# Tuning a nanobody against a Halobacillus trueperi restriction endonuclease

The target is a restriction endonuclease from Halobacillus trueperi, possibly just one domain of it.

Target sequence: MEEIDSMSGIQFETVLSHLLRSEGYDVKRTPKSGDYGADLVLRKGSDVIVVQAKRSSNNIGISAVNEIVGASGYYKANKRWVITNQFYTNAAIVQAHKNKVKLLDRDDLILMLRHYNKNSIKRKPILKDISKEKTNLWR

Starting nanobody, numbered sequentially along the chain: QVQLVESGGGLVQPGGRLRLSCAASGFTFSNYSMQWYRQSPGTERELVAAISSSGARKDYGDSVKGRFTISRDNAKTTVYLEMNSLKPEDTATYYCSAKGGLDEYWGRGTQVTVSS

Predicted starting complex, target first:
Amino acid sequence: MEEIDSMSGIQFETVLSHLLRSEGYDVKRTPKSGDYGADLVLRKGSDVIVVQAKRSSNNIGISAVNEIVGASGYYKANKRWVITNQFYTNAAIVQAHKNKVKLLDRDDLILMLRHYNKNSIKRKPILKDISKEKTNLWR
Amino acid sequence: QVQLVESGGGLVQPGGRLRLSCAASGFTFSNYSMQWYRQSPGTERELVAAISSSGARKDYGDSVKGRFTISRDNAKTTVYLEMNSLKPEDTATYYCSAKGGLDEYWGRGTQVTVSS
Repeated sequence: MEEIDSMSGIQFETVLSHLLRSEGYDVKRTPKSGDYGADLVLRKGSDVIVVQAKRSSNNIGISAVNEIVGASGYYKANKRWVITNQFYTNAAIVQAHKNKVKLLDRDDLILMLRHYNKNSIKRKPILKDISKEKTNLWR
Repeated sequence: QVQLVESGGGLVQPGGRLRLSCAASGFTFSNYSMQWYRQSPGTERELVAAISSSGARKDYGDSVKGRFTISRDNAKTTVYLEMNSLKPEDTATYYCSAKGGLDEYWGRGTQVTVSS
């Protein structure tokens, strides 16, 4: 996790894209989408999921939850997620429940990383997989 | 064969106390955060309390803060909800849930009724 905590937001989105693809999601990264509030759009089956990726030094507040609610309207998504390397404030947790926003925190990310590493034959940790991709520009 | 089994519900008078338990099996309990939700007929399910996998972080819904306490015993694979100063508006079916990574498991619920 220390390497993830030092990443740029773009690097964090790249890690999340790899993790989510390994779970069977079709993952598209949004271009710079500050006004619309989603960093990733996931598809699996009938689900369209908008995701806000928050690499932070602090707990995630209510504003991230409100942003992804707005994004779901724009992208016509039926599910809304926030994913962070940190934790959420109590206000964010309560607001997320009211607006049917799934929150994945640091503990969730640790489990996803463990699952990724177990599902690959002699796989290096995901951070080493990504760091060795010299021309991987997921477009 | 994940199982979450809630118990400890019942009928209690206003101002009373109850302790709910949720016994978990079929997954590595210490890796999962646990939650209590409640739902009354005709309403949406509402978050009551949440506890992190280690037990270090607890969060409460505004209507129960200061009255309810969530706790867990990882050795017994059980999560608890201590409910104090119960009010008629706390009447609901209470559900236990377990969340970890992309996994989410739910119990069948236990009824709590607060009535004179």

All structures and effects on binding described here are computed, not measured.

## The CDR loops and the target's Leu111 helix

The first mutant combines D59N in CDR2 with G100N in CDR3. The binder's Asp59 rests on target Ile93, while Gly100 only grazes target Asp108 and Leu111. The pair is predicted to bind much worse than the starting design, our initial baseline. Asn59 keeps Ile93 and Asn100 reaches Leu111, but binder Leu102 loses target Met112. A side chain at position 100 may displace CDR3, though the two mutations cannot be separated.

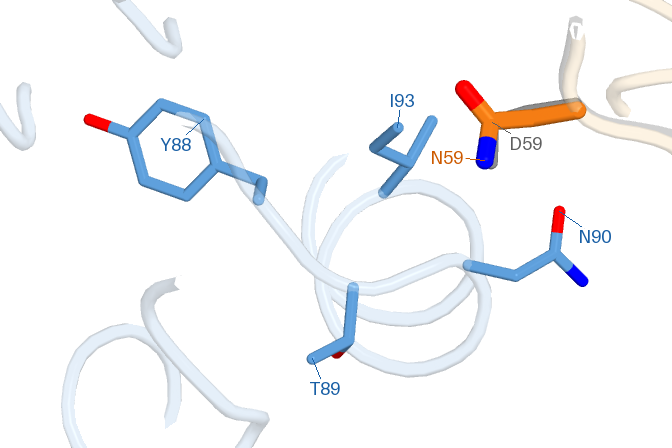
D59N near target Tyr88, Asn90 and Ile93, with the old side chain gray, the new one orange and target residues blue. Dashes in these pictures mark polar contacts in a single prediction; the text follows the consensus of the predictions, so the two can differ.

N31Q and S53G alter CDR1 Asn31, which lies against target Leu111, and CDR2 Ser53, which brushes target Asp107. This mutant comes out behind in the prediction. Gln31 still meets Leu111, whereas Gly53 has no lasting contact. Glycine may also loosen CDR2.

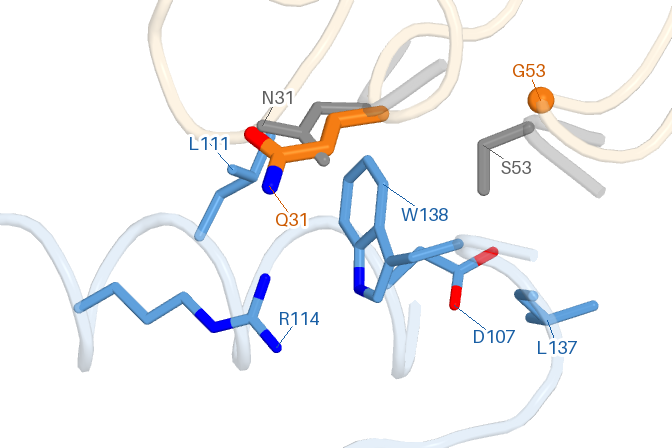
N31Q and S53G near target Asp107, Leu111 and Arg114.

Next, N31D changes the same Leu111 contact, while R57Y replaces a CDR2 arginine that leans on target Phe87 and hydrogen-bonds to the backbone of target Tyr88. Predicted binding is reduced. Asp31 adds a salt bridge to target Arg114, but the nanobody shifts: Tyr57 and Ser52 engage target Trp138 and Asn136, and Tyr32 meets Leu111. The new contacts apparently fail to repay those lost by binder Tyr37, Asp59 and Tyr60, with target His97, Ile93 and Asn90 respectively.

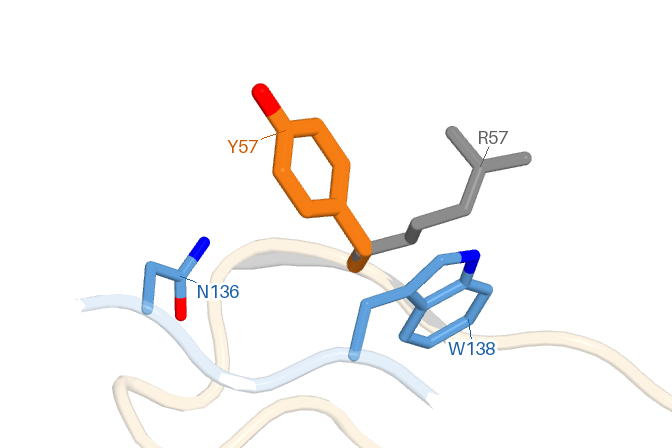
R57Y by target Asn136 and Trp138, with the old binder superposed on the new pose.

N31F and L102F put aromatic rings at the Leu111 contact and in CDR3, where binder Leu102 nestles among target Glu23, Trp81, Leu104 and Met112. The predicted loss is large. No reliable docking emerges, so there are no new contacts to inspect. Phenylalanine could be too bulky at either site.

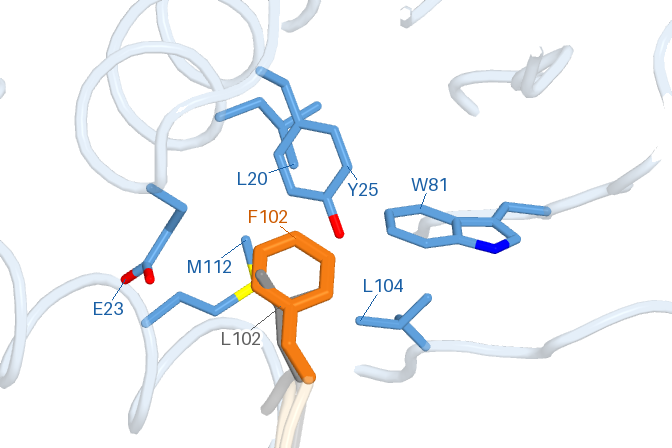
L102F superposed on the baseline pose, among target Leu20, Glu23, Trp81, Leu104 and Met112.

With N31Y and S53H, larger residues replace the asparagine on target Leu111 and the serine skimming target Asp107. The mutant falls far behind in the prediction. Yet Tyr31 touches both Leu111 and Arg114 of the target, and His53 lies against Asp107 and hydrogen-bonds to it. These contacts do not explain the loss.

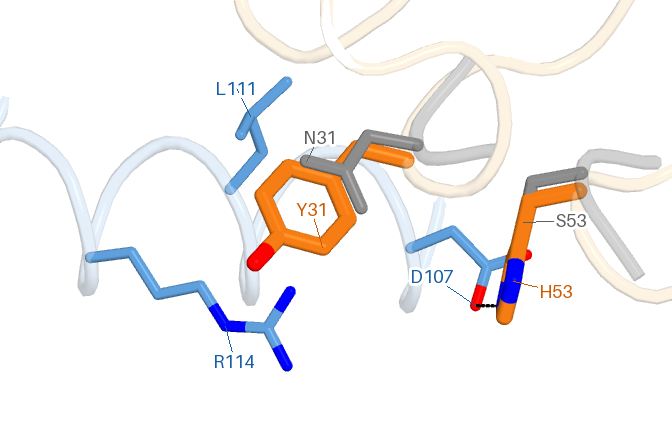
N31Y and S53H beside target Asp107, Leu111 and Arg114.

S53D alone changes the serine at the edge of target Asp107. It is predicted to be severely damaging. The nanobody no longer finds a convincing position, plausibly because two neighbouring carboxylates repel each other.

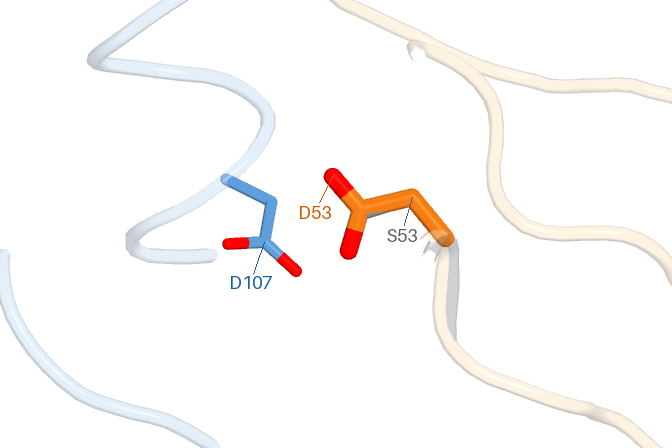
S53D beside target Asp107, superposed on the baseline pose.

N31W enlarges the residue on target Leu111, and L102G removes the side chain that sits in the target's Trp81 pocket. Predicted binding drops sharply, and the placement becomes uncertain. Emptying a largely hydrophobic pocket is a likely cost, though the tryptophan may contribute.

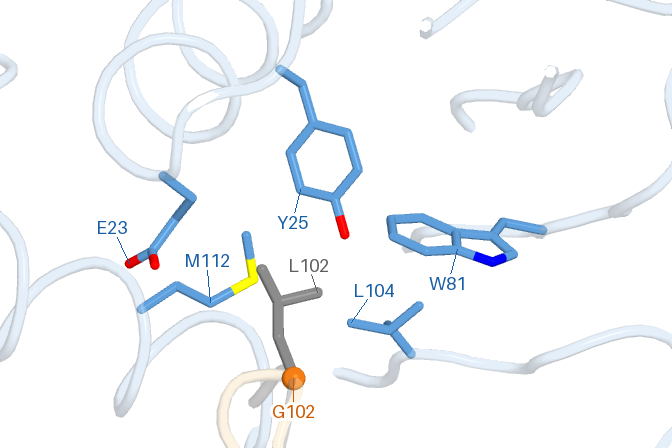
L102G superposed on the baseline pose, near target Glu23, Trp81, Leu104 and Met112.

R57N shortens the arginine that meets target Phe87 and Tyr88, while G100R adds a long side chain where glycine just reaches target Asp108 and Leu111. The result is a large predicted loss, with no dependable model of the complex. Asparagine may fall short of Phe87, arginine may crowd CDR3, or both.

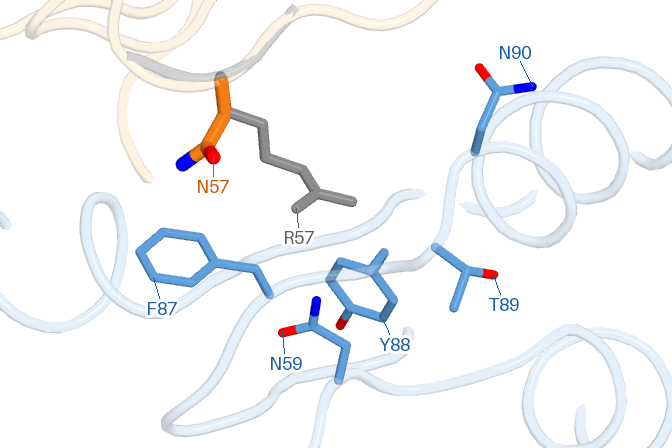
R57N superposed on the baseline pose, near target Phe87, Tyr88 and Asn90.

N31D returns, now with Y32F. Binder Asn31 touches target Leu111, and Tyr32 has no stable partner. This mutant is predicted to bind better, and both mutations enter the baseline. Asp31 keeps Leu111 and forms the salt bridge to target Arg114, while Phe32 stays out of contact. Charge pairing is the natural explanation, although neither mutation is tested alone.

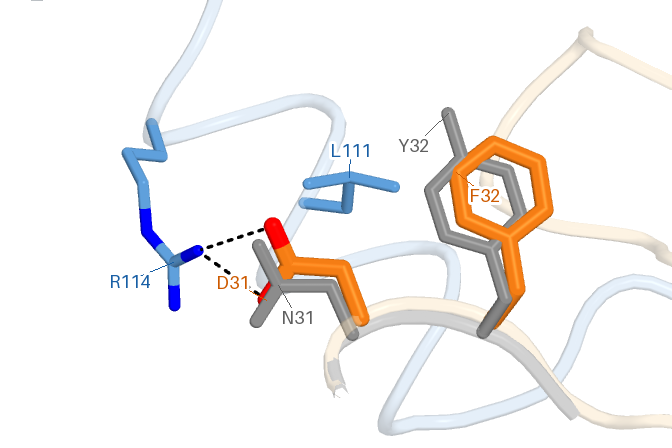
N31D and Y32F near target Leu111 and Arg114.

## CDR2 and CDR3 at the Ile93 helix and Trp81 pocket

S53P and D59H both fall in CDR2, where Ser53 grazes target Asp107 and Asp59 now rests on target Asn90 and Ile93. The pair comes out ahead in the prediction and is carried forward. Pro53 settles against Asp107, His59 hydrogen-bonds to Asn90 while retaining Ile93, and framework Leu47 gains a backbone hydrogen bond with target His97. Proline may steady the loop and the histidine ring may cover the helix better, but the credit cannot be divided.

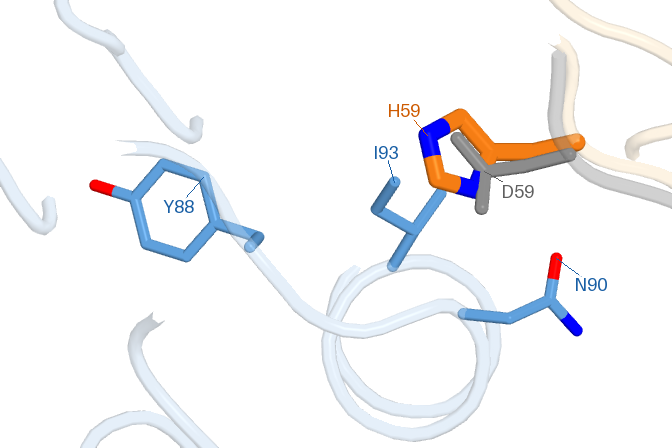
D59H beside target Tyr88, Asn90 and Ile93.

G101T and L102I alter the tip of CDR3. Binder Gly101 makes a backbone hydrogen bond with target Asp108, and Leu102 contacts target Glu23, Trp81 and Met112. Together the mutations are predicted to be very damaging. Thr101 instead makes a backbone hydrogen bond with target Lys102 and touches Met112, while Ile102 meets only Glu23 and Tyr25. Binder Glu104 loses its salt bridge to target Lys102, and the Leu47 hydrogen bond goes too. Two adjacent β-branched residues probably reshape the loop.

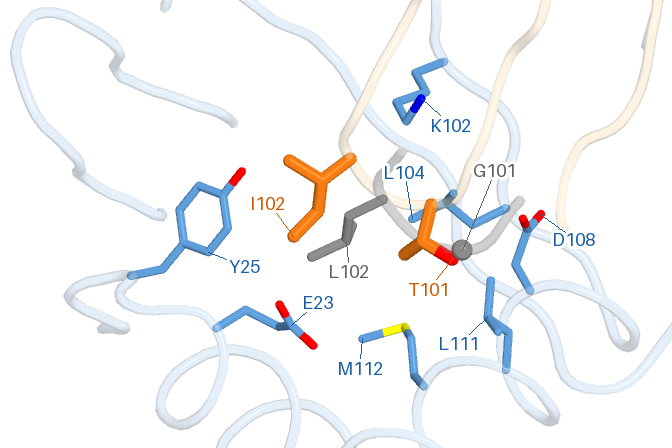
L102I and G101T among target Glu23, Tyr25, Lys102, Asp108 and Met112.

K58R swaps a CDR2 lysine that has no consistent contact with the target. Predicted binding is essentially unchanged, and the baseline keeps lysine. Arg58 finds no partner either, as one might expect of a conservative change outside the interface.

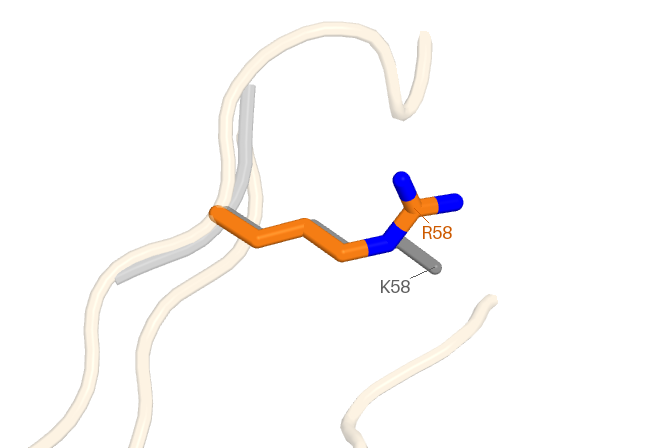
K58R, with no target residue close enough to be drawn.

F32E puts a charge in place of binder Phe32, which has no regular target contact, and R57W replaces the arginine lying on target Phe87. The mutant is predicted to bind far worse and cannot be placed reliably. Every replacement of Arg57 has accompanied a loss, suggesting that its long, flexible side chain suits this spot, but each came with a second mutation.

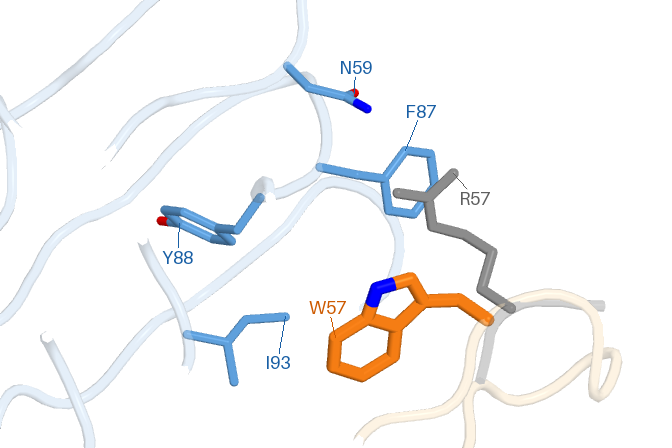
R57W near target Phe87, Tyr88 and Ile93.

P53Y exchanges the proline on target Asp107 for a large aromatic residue, while L102G again strips the leucine from target Glu23, Trp81 and Met112. Another large predicted loss follows, with no trustworthy docking. The vacant pocket is a suspect shared with the earlier L102G mutant, although Tyr53 could also disturb CDR2.

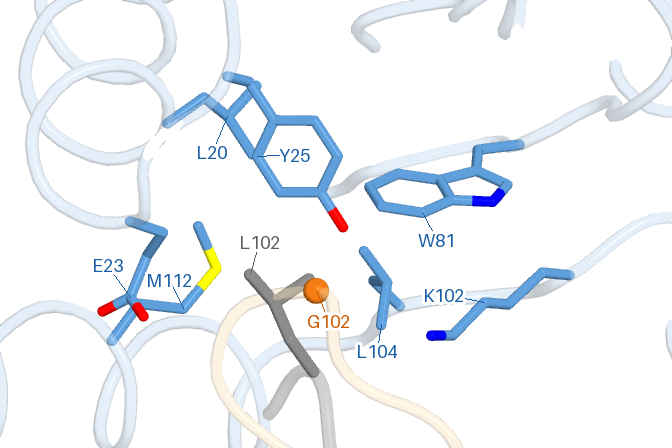
L102G near target Leu20, Glu23, Trp81 and Met112.

H59F replaces the histidine that hydrogen-bonds to target Asn90 and touches Ile93. It yields a predicted gain and joins the baseline. Phe59 gives up the hydrogen bond but lies across target Asn90, Ile93 and Val94. Covering this mostly nonpolar helix face seems to be worth more than the polar contact.

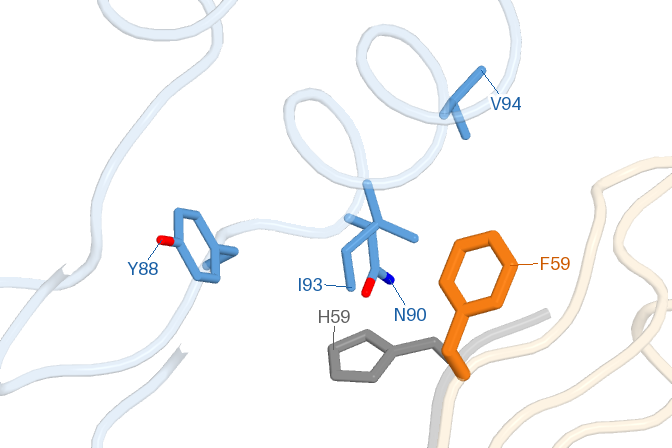
H59F beside target Asn90, Ile93 and Val94.

L102I is now tried alone, with binder Leu102 touching target Leu20, Glu23, Trp81 and Met112. It is predicted to be tolerated, with no clear gain, so leucine stays. Ile102 trades Leu20 for Tyr25, keeps the other three and adds a backbone hydrogen bond with target Lys102. The pocket appears to accept either isomer. That points to G101T, or the combination, as the cause of the earlier loss, though the baseline has since changed.

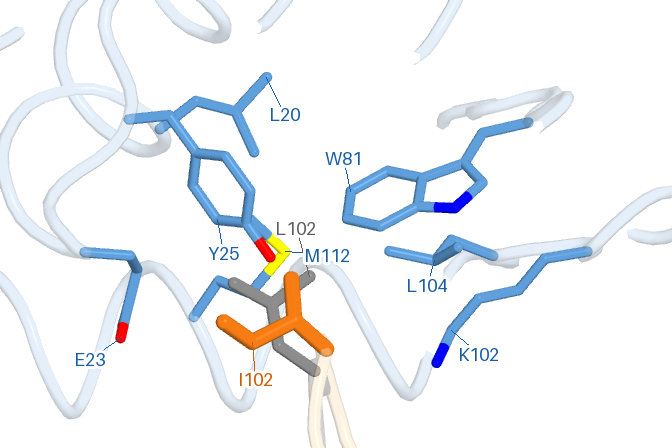
L102I among target Leu20, Glu23, Tyr25, Trp81, Lys102 and Met112.

F59L substitutes an aliphatic side chain for the ring spanning target Asn90, Ile93 and Val94. Predicted binding is reduced, so phenylalanine remains. Leu59 holds the first two contacts but misses Val94, suggesting that reach and shape matter here as well as hydrophobicity.

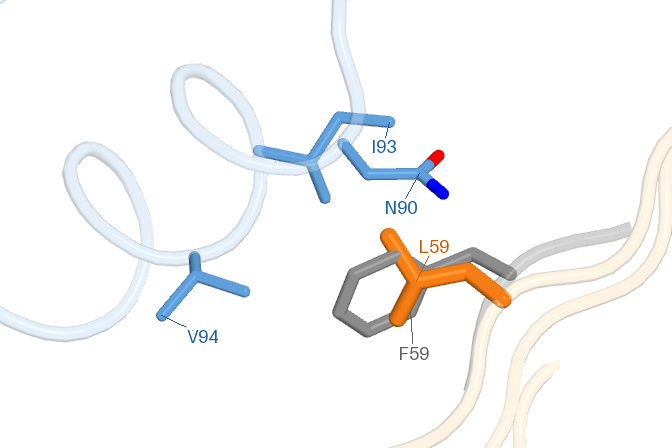
F59L beside target Asn90, Ile93 and Val94.

## The whole interface

The best design carries N31D, Y32F, S53P and, by way of histidine, D59F. It is predicted to bind far better than the starting nanobody, with a confidently modelled interface.

Final sequence: QVQLVESGGGLVQPGGRLRLSCAASGFTFSDFSMQWYRQSPGTERELVAAISPSGARKFYGDSVKGRFTISRDNAKTTVYLEMNSLKPEDTATYYCSAKGGLDEYWGRGTQVTVSS

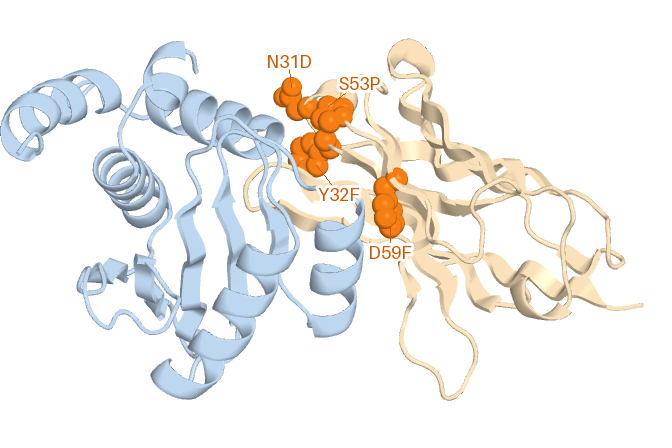
The final complex, with the target pale blue, the binder pale orange and side chains that differ from the start as orange spheres.

The predictions favor two hydrophobic anchors on the binder: phenylalanine at 59, across target Asn90, Ile93 and Val94, and leucine or isoleucine at 102, in the target's Trp81 and Met112 pocket. They also favor aspartate at 31 facing target Arg114, proline at 53 against target Asp107 and arginine at 57 on target Phe87, although the evidence for these comes from paired mutations.

The favored design retains the flexible glycines at 100 and 101, the salt bridge from binder Glu104 to target Lys102, and the grip of framework Tyr37, Arg45 and Leu47 on target His97. The predictions argue most directly against aspartate at 53 and against trading Phe59 for leucine. With less certainty, they discourage aromatic residues at 31 and 53, side chains at 100 and 101, and glycine or phenylalanine at 102.